# Substitutions in a minibinder against RNA 2',3'-cyclic phosphodiesterase

The target was RNA 2',3'-cyclic phosphodiesterase from Desulfatibacillum.

Target sequence: MTRKLRTFIAVEIPEEVKQAVSRAQGGFKASGLPFRWVNPKGMHLTLKFLGDVLQSDIDGVVQVMKECTAGFAPMTFTAKGFGAFPNFSKARVLWTGLAGDAAGLAKLASCLEQGLEPLGFEAENKRFSAHITLGRAKGRIDPKALLQAVEKAGSFETQKFTVDRIILFKSDLRPTGAVYTALAHASFGRNG

Starting binder sequence: MSEYISKIKTDEDLISILESLSKKEVKELYIDIDDTDKFKSFLRVTKKKYPALLEYVEMNAPSQ

Here is the predicted structure of the unmutated complex.
């Protein structure tokens, strides 16, 4: 039996930034909205979801990651603001966004899409949007209550953080939430 | 997607629909279900039988 691993490529969020995002998440938890809230340990910024990948194919994925990251210097961000997918009226995901080198991250995401497509990983045709998920809907989210919670949260921006690598994660879905294990990483190139 | 959503009466109906759709079409279904009971069924069935599909629709959300 050939083993498949459910995987995705992401940026890790530093612990102190996760703590700031988690505090903001706590304000939304108090609203009583029916979200399944993301465990802070699992907070990340997804670049590409791969789905079930043959273990024998992992080295090829890692090679593309290394080829893509070699051309990028470390990037600096803050986590900033709140949004909802697809929109606040039909919210399925509540998220915080990124400020800083978002264009650089979008170029890296595009490199991964293009480099992985020949290996059988279908490209996403939609624009990349950097975000950190706070919660996923368990049912209908009342739009008025959601907008009120966002207004109550007010302005939000974390301290700056630096990203200098991307991680290939394995995902194991458990009753209490997903558990992520790092399989490999690819470091950005030398900064100038 | 409304035609598919109207056909969801049981978990077996939902399984049949999910197996007939591409992952991108399932993402549309995930967004379009406005009935709370059907949405909860979607989440329950995908978590149990199609965990990669569930993670795809929930993790790979567009900016719009």
């Amino acid at each position: 039996m050939t083993r498949k691993l459910r995987t995705f490529i992401a940026v890790e969020i530093p612990e102190e930034v996760k703590q700031a995002v988690s505090r903001a998440q706590g304000g939304f938890k108090a609203s009583g909205l029916p979200f399944r809230w993301v465990n802070p340990k699992g907070m990340h910024l997804t670049l590409k979801f791969l789905g079930d990948v043959l273990q024998s194919d992992i080295d090829g994925v890692v090679q593309v990651m290394k080829e893509c990251t070699a051309g990028f210097a470390p990037m600096t961000f803050t986590a900033k603001g709140f949004g909802a997918f697809p929109n606040f009226s039909k919210a399925r995901v509540l998220w915080t966004g990124l400020a800083g080198d978002a264009a650089g991250l979008a170029k890296l995401a595009s490199c991964l899409e293009q480099g992985l497509e020949p290996l059988g990983f279908e490209a996403e045709n939609k624009r990349f949007s950097a975000h950190i998920t706070l919660g996923r809907a368990k049912g209908r989210i009342d739009p008025k209550a959601l907008l009120q919670a966002v207004e109550k949260a007010g302005s939000f921006e974390t301290q700056k953080f630096t990203v200098d690598r991307i991680i290939l994660f394995k995902s194991d879905l458990r009753p209490t939430g997903a558990v992520y294990t790092a399989l490999a990483h690819a470091s950005f190139g030398r900064n100038g | 997607m409304s035609e598919y959503i109207s056909k969801i009466k049981t978990d077996e109906d939902l399984i049949s629909i999910l197996e007939s759709l591409s992952k991108k079409e399932v993402k549309e279904l995930y967004i379009d279900i406005d009935d709370t009971d059907k949405f909860k069924s979607f989440l329950r069935v995908t978590k149990k039988k199609y965990p990669a599909l569930l993670e795809y629709v929930e993790m790979n959300a567009p900016s719009q």

Every structure and outcome here came from computational prediction, not from measurement in an assay.

## T36N

Swapping in T36N gave a stronger predicted binder. T36, in the binder's helix 4, had only grazed target R140, whereas N36 lay against that residue and hydrogen-bonded to its backbone. Binder K40 also settled against target G139. Asparagine's amide reaches farther than threonine's hydroxyl, which probably put the backbone within range. This mutant became the parent sequence.

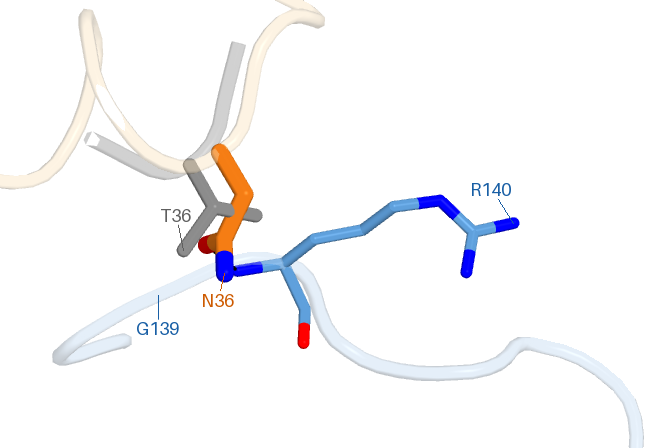
T36N beside target G139 and R140, with the old side chain in gray, the new one in orange and target residues in blue. These views use one predicted model apiece and draw its polar contacts as dashes; some don't hold up in repeat predictions, and the text doesn't count them.

## A61M

If I had to sum up the prediction for A61M in a word, it'd be neutral. A61, in the binder's C-terminal loop, rested on target F85, and methionine extended that contact to target R92 and V93. Meanwhile, binder I31 and P62 lost touch with F85, so the gains and losses may have cancelled. The parent sequence kept A61.

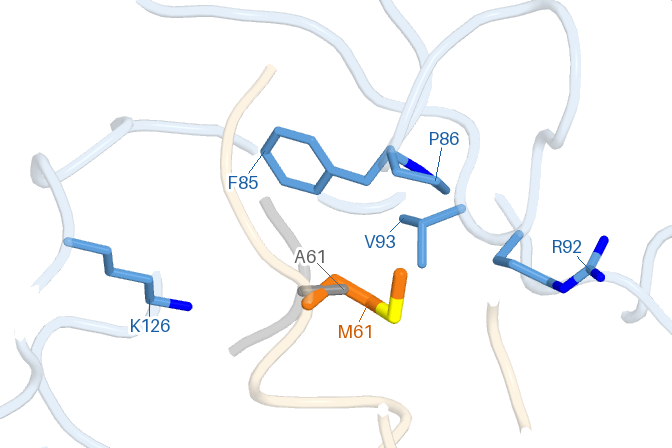
A61M among target F85, P86, R92, V93 and K126.

## E55Y

In the presence of E55Y, modelled binding appeared diminished. From helix 5, binder E55 had leaned on target R6 and F49, with a salt bridge to R6 and a hydrogen bond to target S171. Tyrosine kept all three partners and added target L173, but could not form the salt bridge. Binder Y56 also let go of target E124. The extra surface apparently did not repay the lost charge, and E55 stayed.

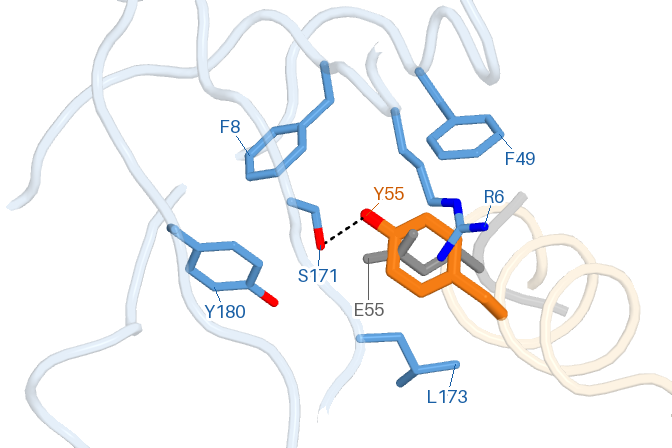
E55Y with nearby target residues, including R6, F49, S171 and L173.

## Y30D+E55L

Y30D+E55L was predicted to underperform the parent sequence by a wide margin. Binder Y30, in helix 3, had lain against target R92 and made a backbone hydrogen bond to it, while E55 paired with target R6. The mutant could not be placed reliably on the target, so its contacts were unknown. Losing either the aromatic ring or the salt bridge could have hurt, but neither substitution was tried alone. Both were dropped.

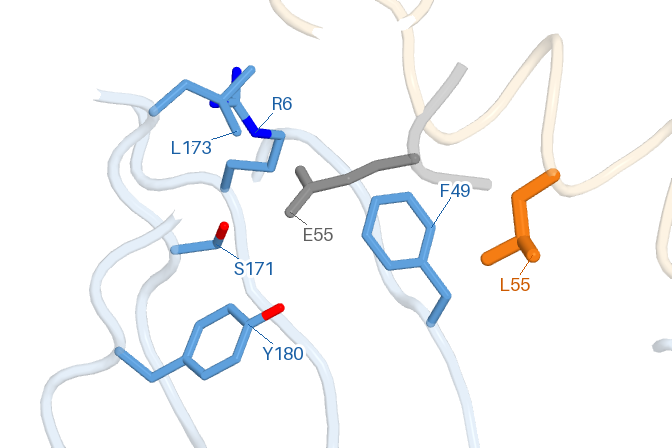
E55L laid onto the earlier design's pose, near target R6, F49, S171, L173 and Y180.

## E58P

Bearing E58P, the binder was predicted to bind far less strongly. E58 had reached from helix 5 to form salt bridges with target R36 and R136, and the mutant had no dependable binding position. Proline removes the charge and also lacks the backbone NH that a helix uses for hydrogen bonding, so it may have distorted the surrounding interface too. It was not kept.

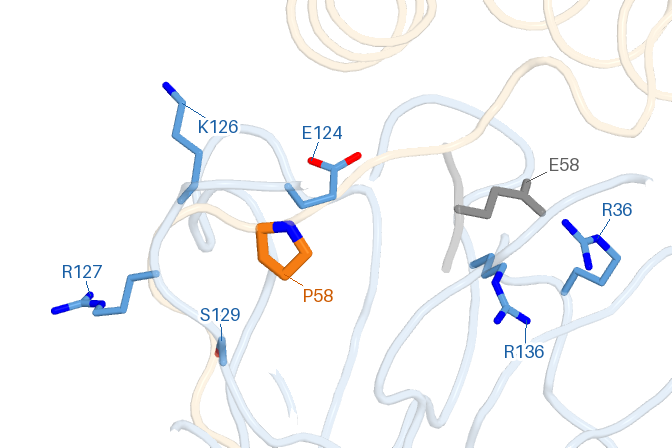
E58P laid onto the earlier design's pose, with target residues including R36 and R136.

## A52Q

Swapping in A52Q left a much weaker predicted binder. A52, in helix 5, had sat just within reach of target R6, F49 and D52. Glutamine pressed against R6, and binder Y56 lost its packing with target E124. These modest changes did not explain so large a drop, though crowding around R6 was one possibility. The parent sequence kept its alanine.

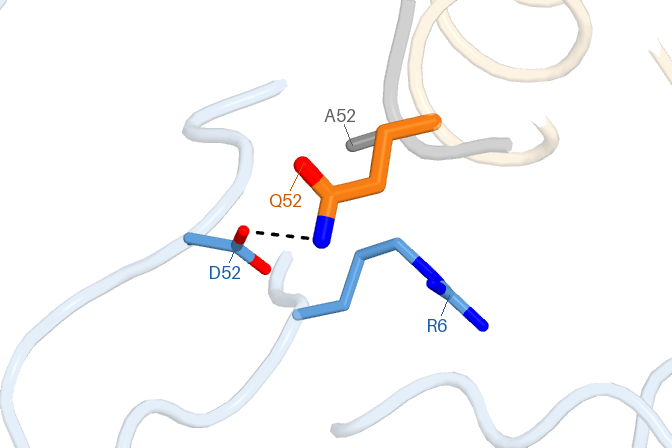
A52Q next to target R6 and D52.

## K40E

In a word, the computed outcome for K40E was worse. Binder K40, in helix 4, had rested on target G139. Glutamate found no lasting partner, and binder N36 stopped packing against target R140. An acid might look attractive near target K138 and R140, but no salt bridge formed, and lysine's long aliphatic stem probably suited this loop better. K40 stayed.

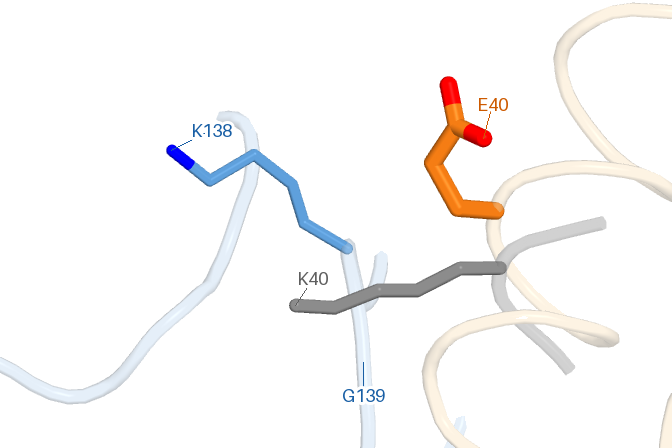
K40E beside target K138 and G139.

## E55D

With E55D present, predicted binding appeared diminished. Aspartate preserved the salt bridge to target R6 and the packing against R6 and F49, but lost the hydrogen bond to target S171. Binder Y56 no longer packed against target E124, while binder Q64 gained a backbone hydrogen bond to target S129. Taken with E55Y, this suggested that the position needed glutamate's reach as well as its charge. E55 was retained.

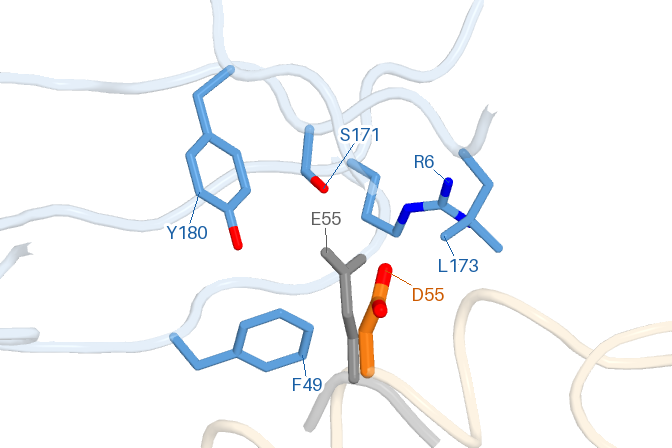
E55D among target R6, F49, S171, L173 and Y180.

## K24M

The K24M mutant fell far short of the parent sequence in the prediction. Binder K24, in helix 3, had formed a salt bridge with target E122. Methionine is similar in length but uncharged, and with it the binder's placement became uncertain. That charge pair may have helped orient the binder on an otherwise largely basic site. The substitution was discarded.

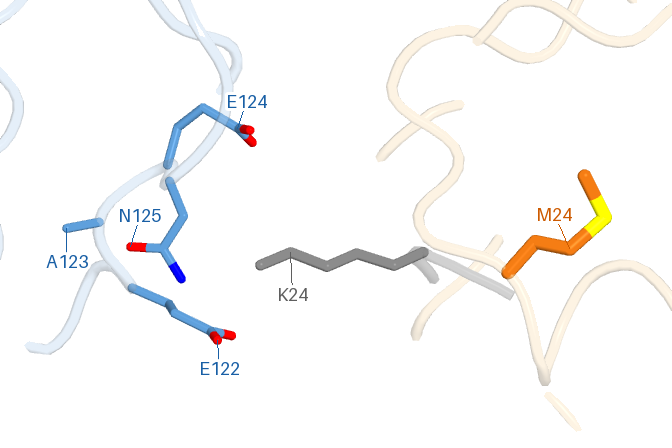
K24M near target E122, A123, E124 and N125.

## P62Q

Bearing P62Q, the binder was predicted to bind more strongly. P62, in the C-terminal loop, had nestled against target F85, W95 and H131. Glutamine kept F85 and exchanged the others for target K126, which also gained a hydrogen bond from binder N60.

There were costs, as binder I31 left target F85 and binder Y56 lost its hydrogen bond and packing with target E124. Removing proline's backbone constraint perhaps let the tail fit well enough to outweigh them. The parent sequence became T36N+P62Q.

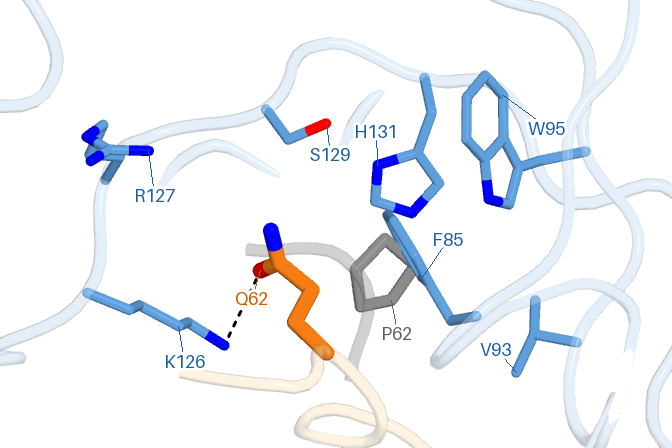
P62Q with surrounding target residues, including F85, W95, K126 and H131.

## K40E on the T36N+P62Q parent sequence

Swapping K40E into the new parent sequence weakened predicted binding. The packing of binder K40 against target G139 gave way to only a faint brush with K138 and G139. Seeing the same result in two backgrounds supported the idea that lysine fitted this target loop better than glutamate, and K40 again stayed.

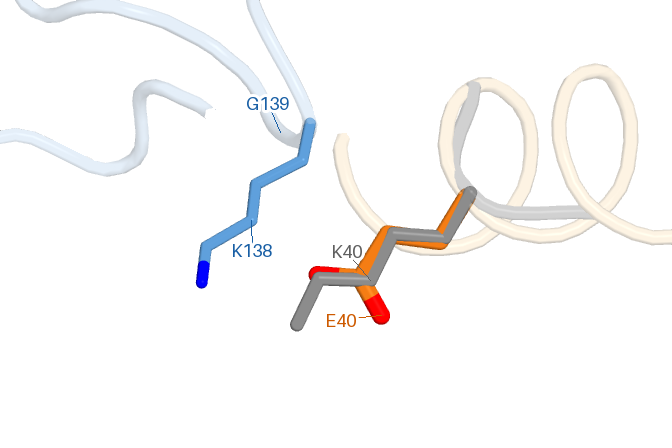
K40E in the T36N+P62Q background, with target K138 and G139.

## I31E

My one word for the I31E prediction would be neutral. Binder I31, in helix 3, had touched target P86 and made a backbone hydrogen bond to target R92. Glutamate held on to P86 but lost that bond. Its methylene groups may have supplied enough packing, although the contacts did not show why the missing bond cost so little. The parent sequence was unchanged.

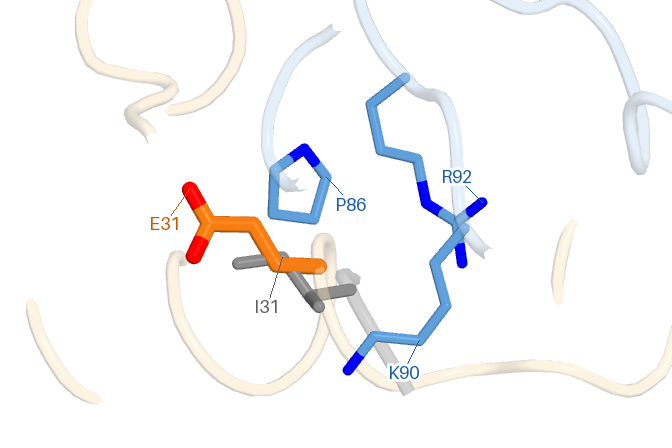
I31E near target P86, K90 and R92.

## S63G

In the presence of S63G, computed binding appeared unaffected. S63, in the binder's tail, had only skimmed target P86, and glycine was similarly marginal against target K126. Binder K27 came close to K126, a like-charge pairing that brought no evident net penalty. Serine seemingly had little to lose at the interface, and the substitution was not carried forward.

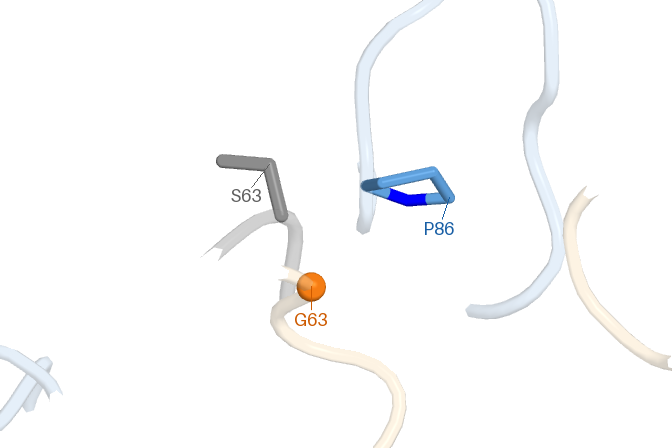
S63G beside target P86.

## D34Q+K40Y

On assessment, D34Q+K40Y was predicted to perform far below the parent sequence. Binder D34, in the loop before helix 4, had been in marginal contact with target R140, and K40 had lain on target G139. No trustworthy arrangement of the mutant complex emerged. Removing an acid near R140 or forcing a bulky ring against the target loop could each have contributed, but their effects could not be separated. Neither was kept.

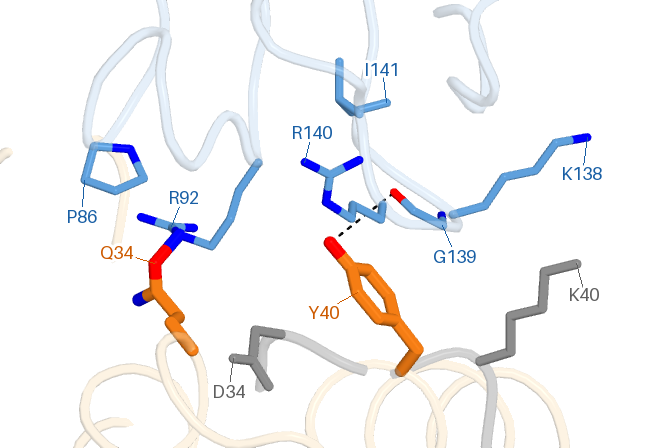
D34Q+K40Y with target residues including R92, K138, G139 and R140.

## E58N

Carrying E58N, the binder was expected to bind much less strongly. In this parent sequence, binder E58 made a salt bridge to target R36 and both packing and a backbone hydrogen bond with target R136. Asparagine retained only the packing. It is short, neutral and a relatively poor helix former, so it may have weakened helix 5 as well as the interface. E58 stayed.

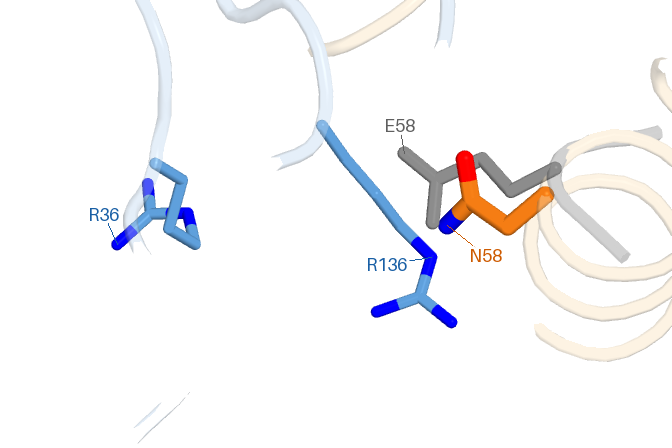
E58N with target R36 and R136.

## D34S

Swapping in D34S produced a weaker predicted binder. Binder D34 had hardly reached target R140, and serine made only glancing contact with target R92 and R140. The clearer changes lay elsewhere: binder D32 lost its salt bridge to target K90, binder N60 lost its hydrogen bond to target K126, and binder K27 drew near that same positive K126. The aspartate probably helped indirectly, through loop shape or overall charge, and it was retained.

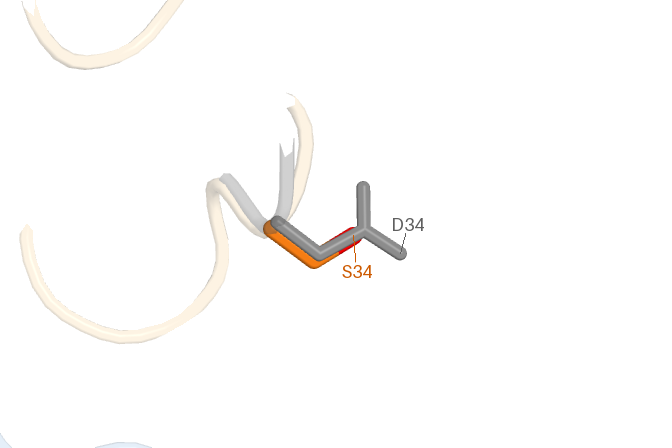
D34S, with no target residue close enough to be drawn.

## E58K

Summed up in a word, the prediction for E58K was worse. Lysine still lay against target R136, but lost the backbone hydrogen bond there and the salt bridge to target R36. Charge alone could not explain this position, since reversing it cost less than asparagine or proline had. Lysine's length and compatibility with a helix may have softened the loss. The parent sequence kept E58.

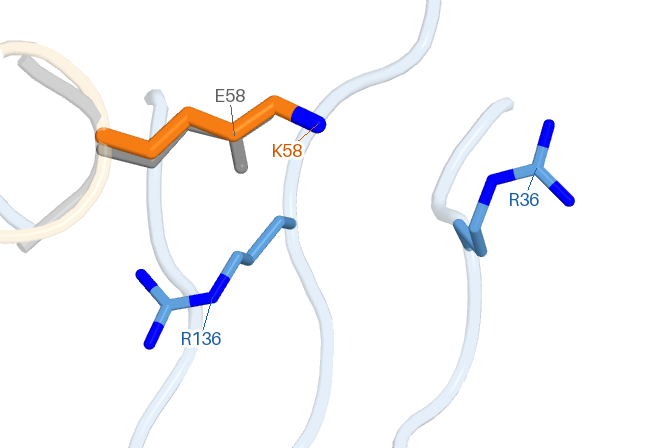
E58K alongside target R36 and R136.

## M59E+S63Y

In the presence of M59E+S63Y, predicted binding appeared enhanced. Binder M59, in helix 5, had packed against target T46 and F49. Glutamate gave up T46, kept F49 and added a salt bridge to target R136. In the tail, Y63 lay against target E124 and K126, where serine had offered only a slight touch on target P86.

The neighbouring binder residues adjusted too. Q62 hydrogen-bonded to the backbone of target S129 and Q64 met target P86, while N60 and Q62 released target K126. Both the new charge pair and the broad aromatic surface were plausible contributors, but neither substitution was tested alone. Both were carried forward.

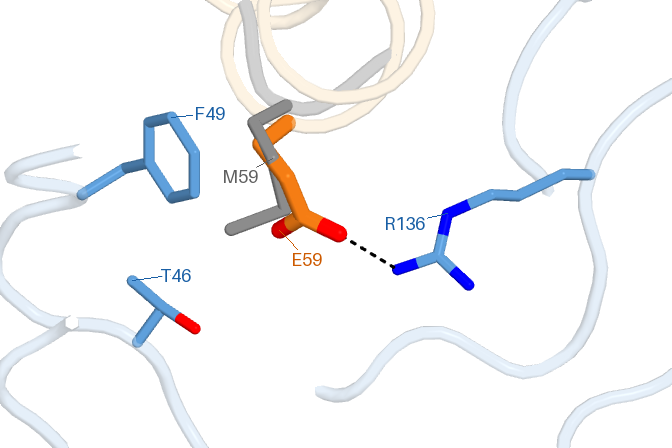
M59E near target T46, F49 and R136.

## T36N+M59E+P62Q+S63Y

The best design overall combined these substitutions. It was predicted to bind far better than the starting design, and its interface was modelled with confidence.

Final binder sequence: MSEYISKIKTDEDLISILESLSKKEVKELYIDIDDNDKFKSFLRVTKKKYPALLEYVEENAQYQ

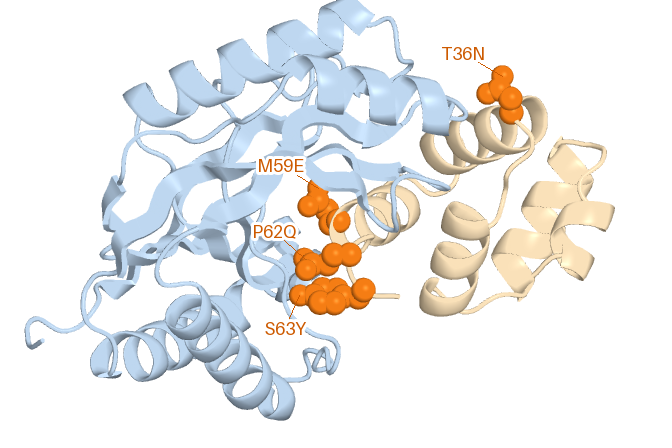
The whole final complex, with the target in pale blue, the binder in pale orange and the side chains of T36N+M59E+P62Q+S63Y as orange spheres.

## What this target wanted from a binder

The predictions favored glutamates along binder helix 5 facing the target's arginines: E55 with R6, E58 with R36 and E59 with R136, although E59 was only tested together with Y63. Every replacement at 55 or 58 fared worse, even aspartate at 55. Binder K24 supplied the opposite charge for target E122, while binder D32 and D34 paired with target K90 and R140 in the final complex.

Around those charges, the favored design followed the target's loops closely. Binder N36 offered an amide to the backbone of target R140, K40 lay on target G139, and a tail with Q62 and Y63 covered target F85, E124, K126 and S129. Binder Y30, I31 and I33 made backbone hydrogen bonds to target R92. Binder F39, L43 and Y56 added packing, but their side-chain preferences went untested.

The predictions argued against removing the charge at binder positions 24, 34, 55 or 58, enlarging A52 to glutamine, or putting a poor helix former at 58. They also did not reward acid everywhere, since glutamate was neutral at 31 and harmful at 40. On this basic surface, they favored acids placed within reach of a particular arginine or lysine.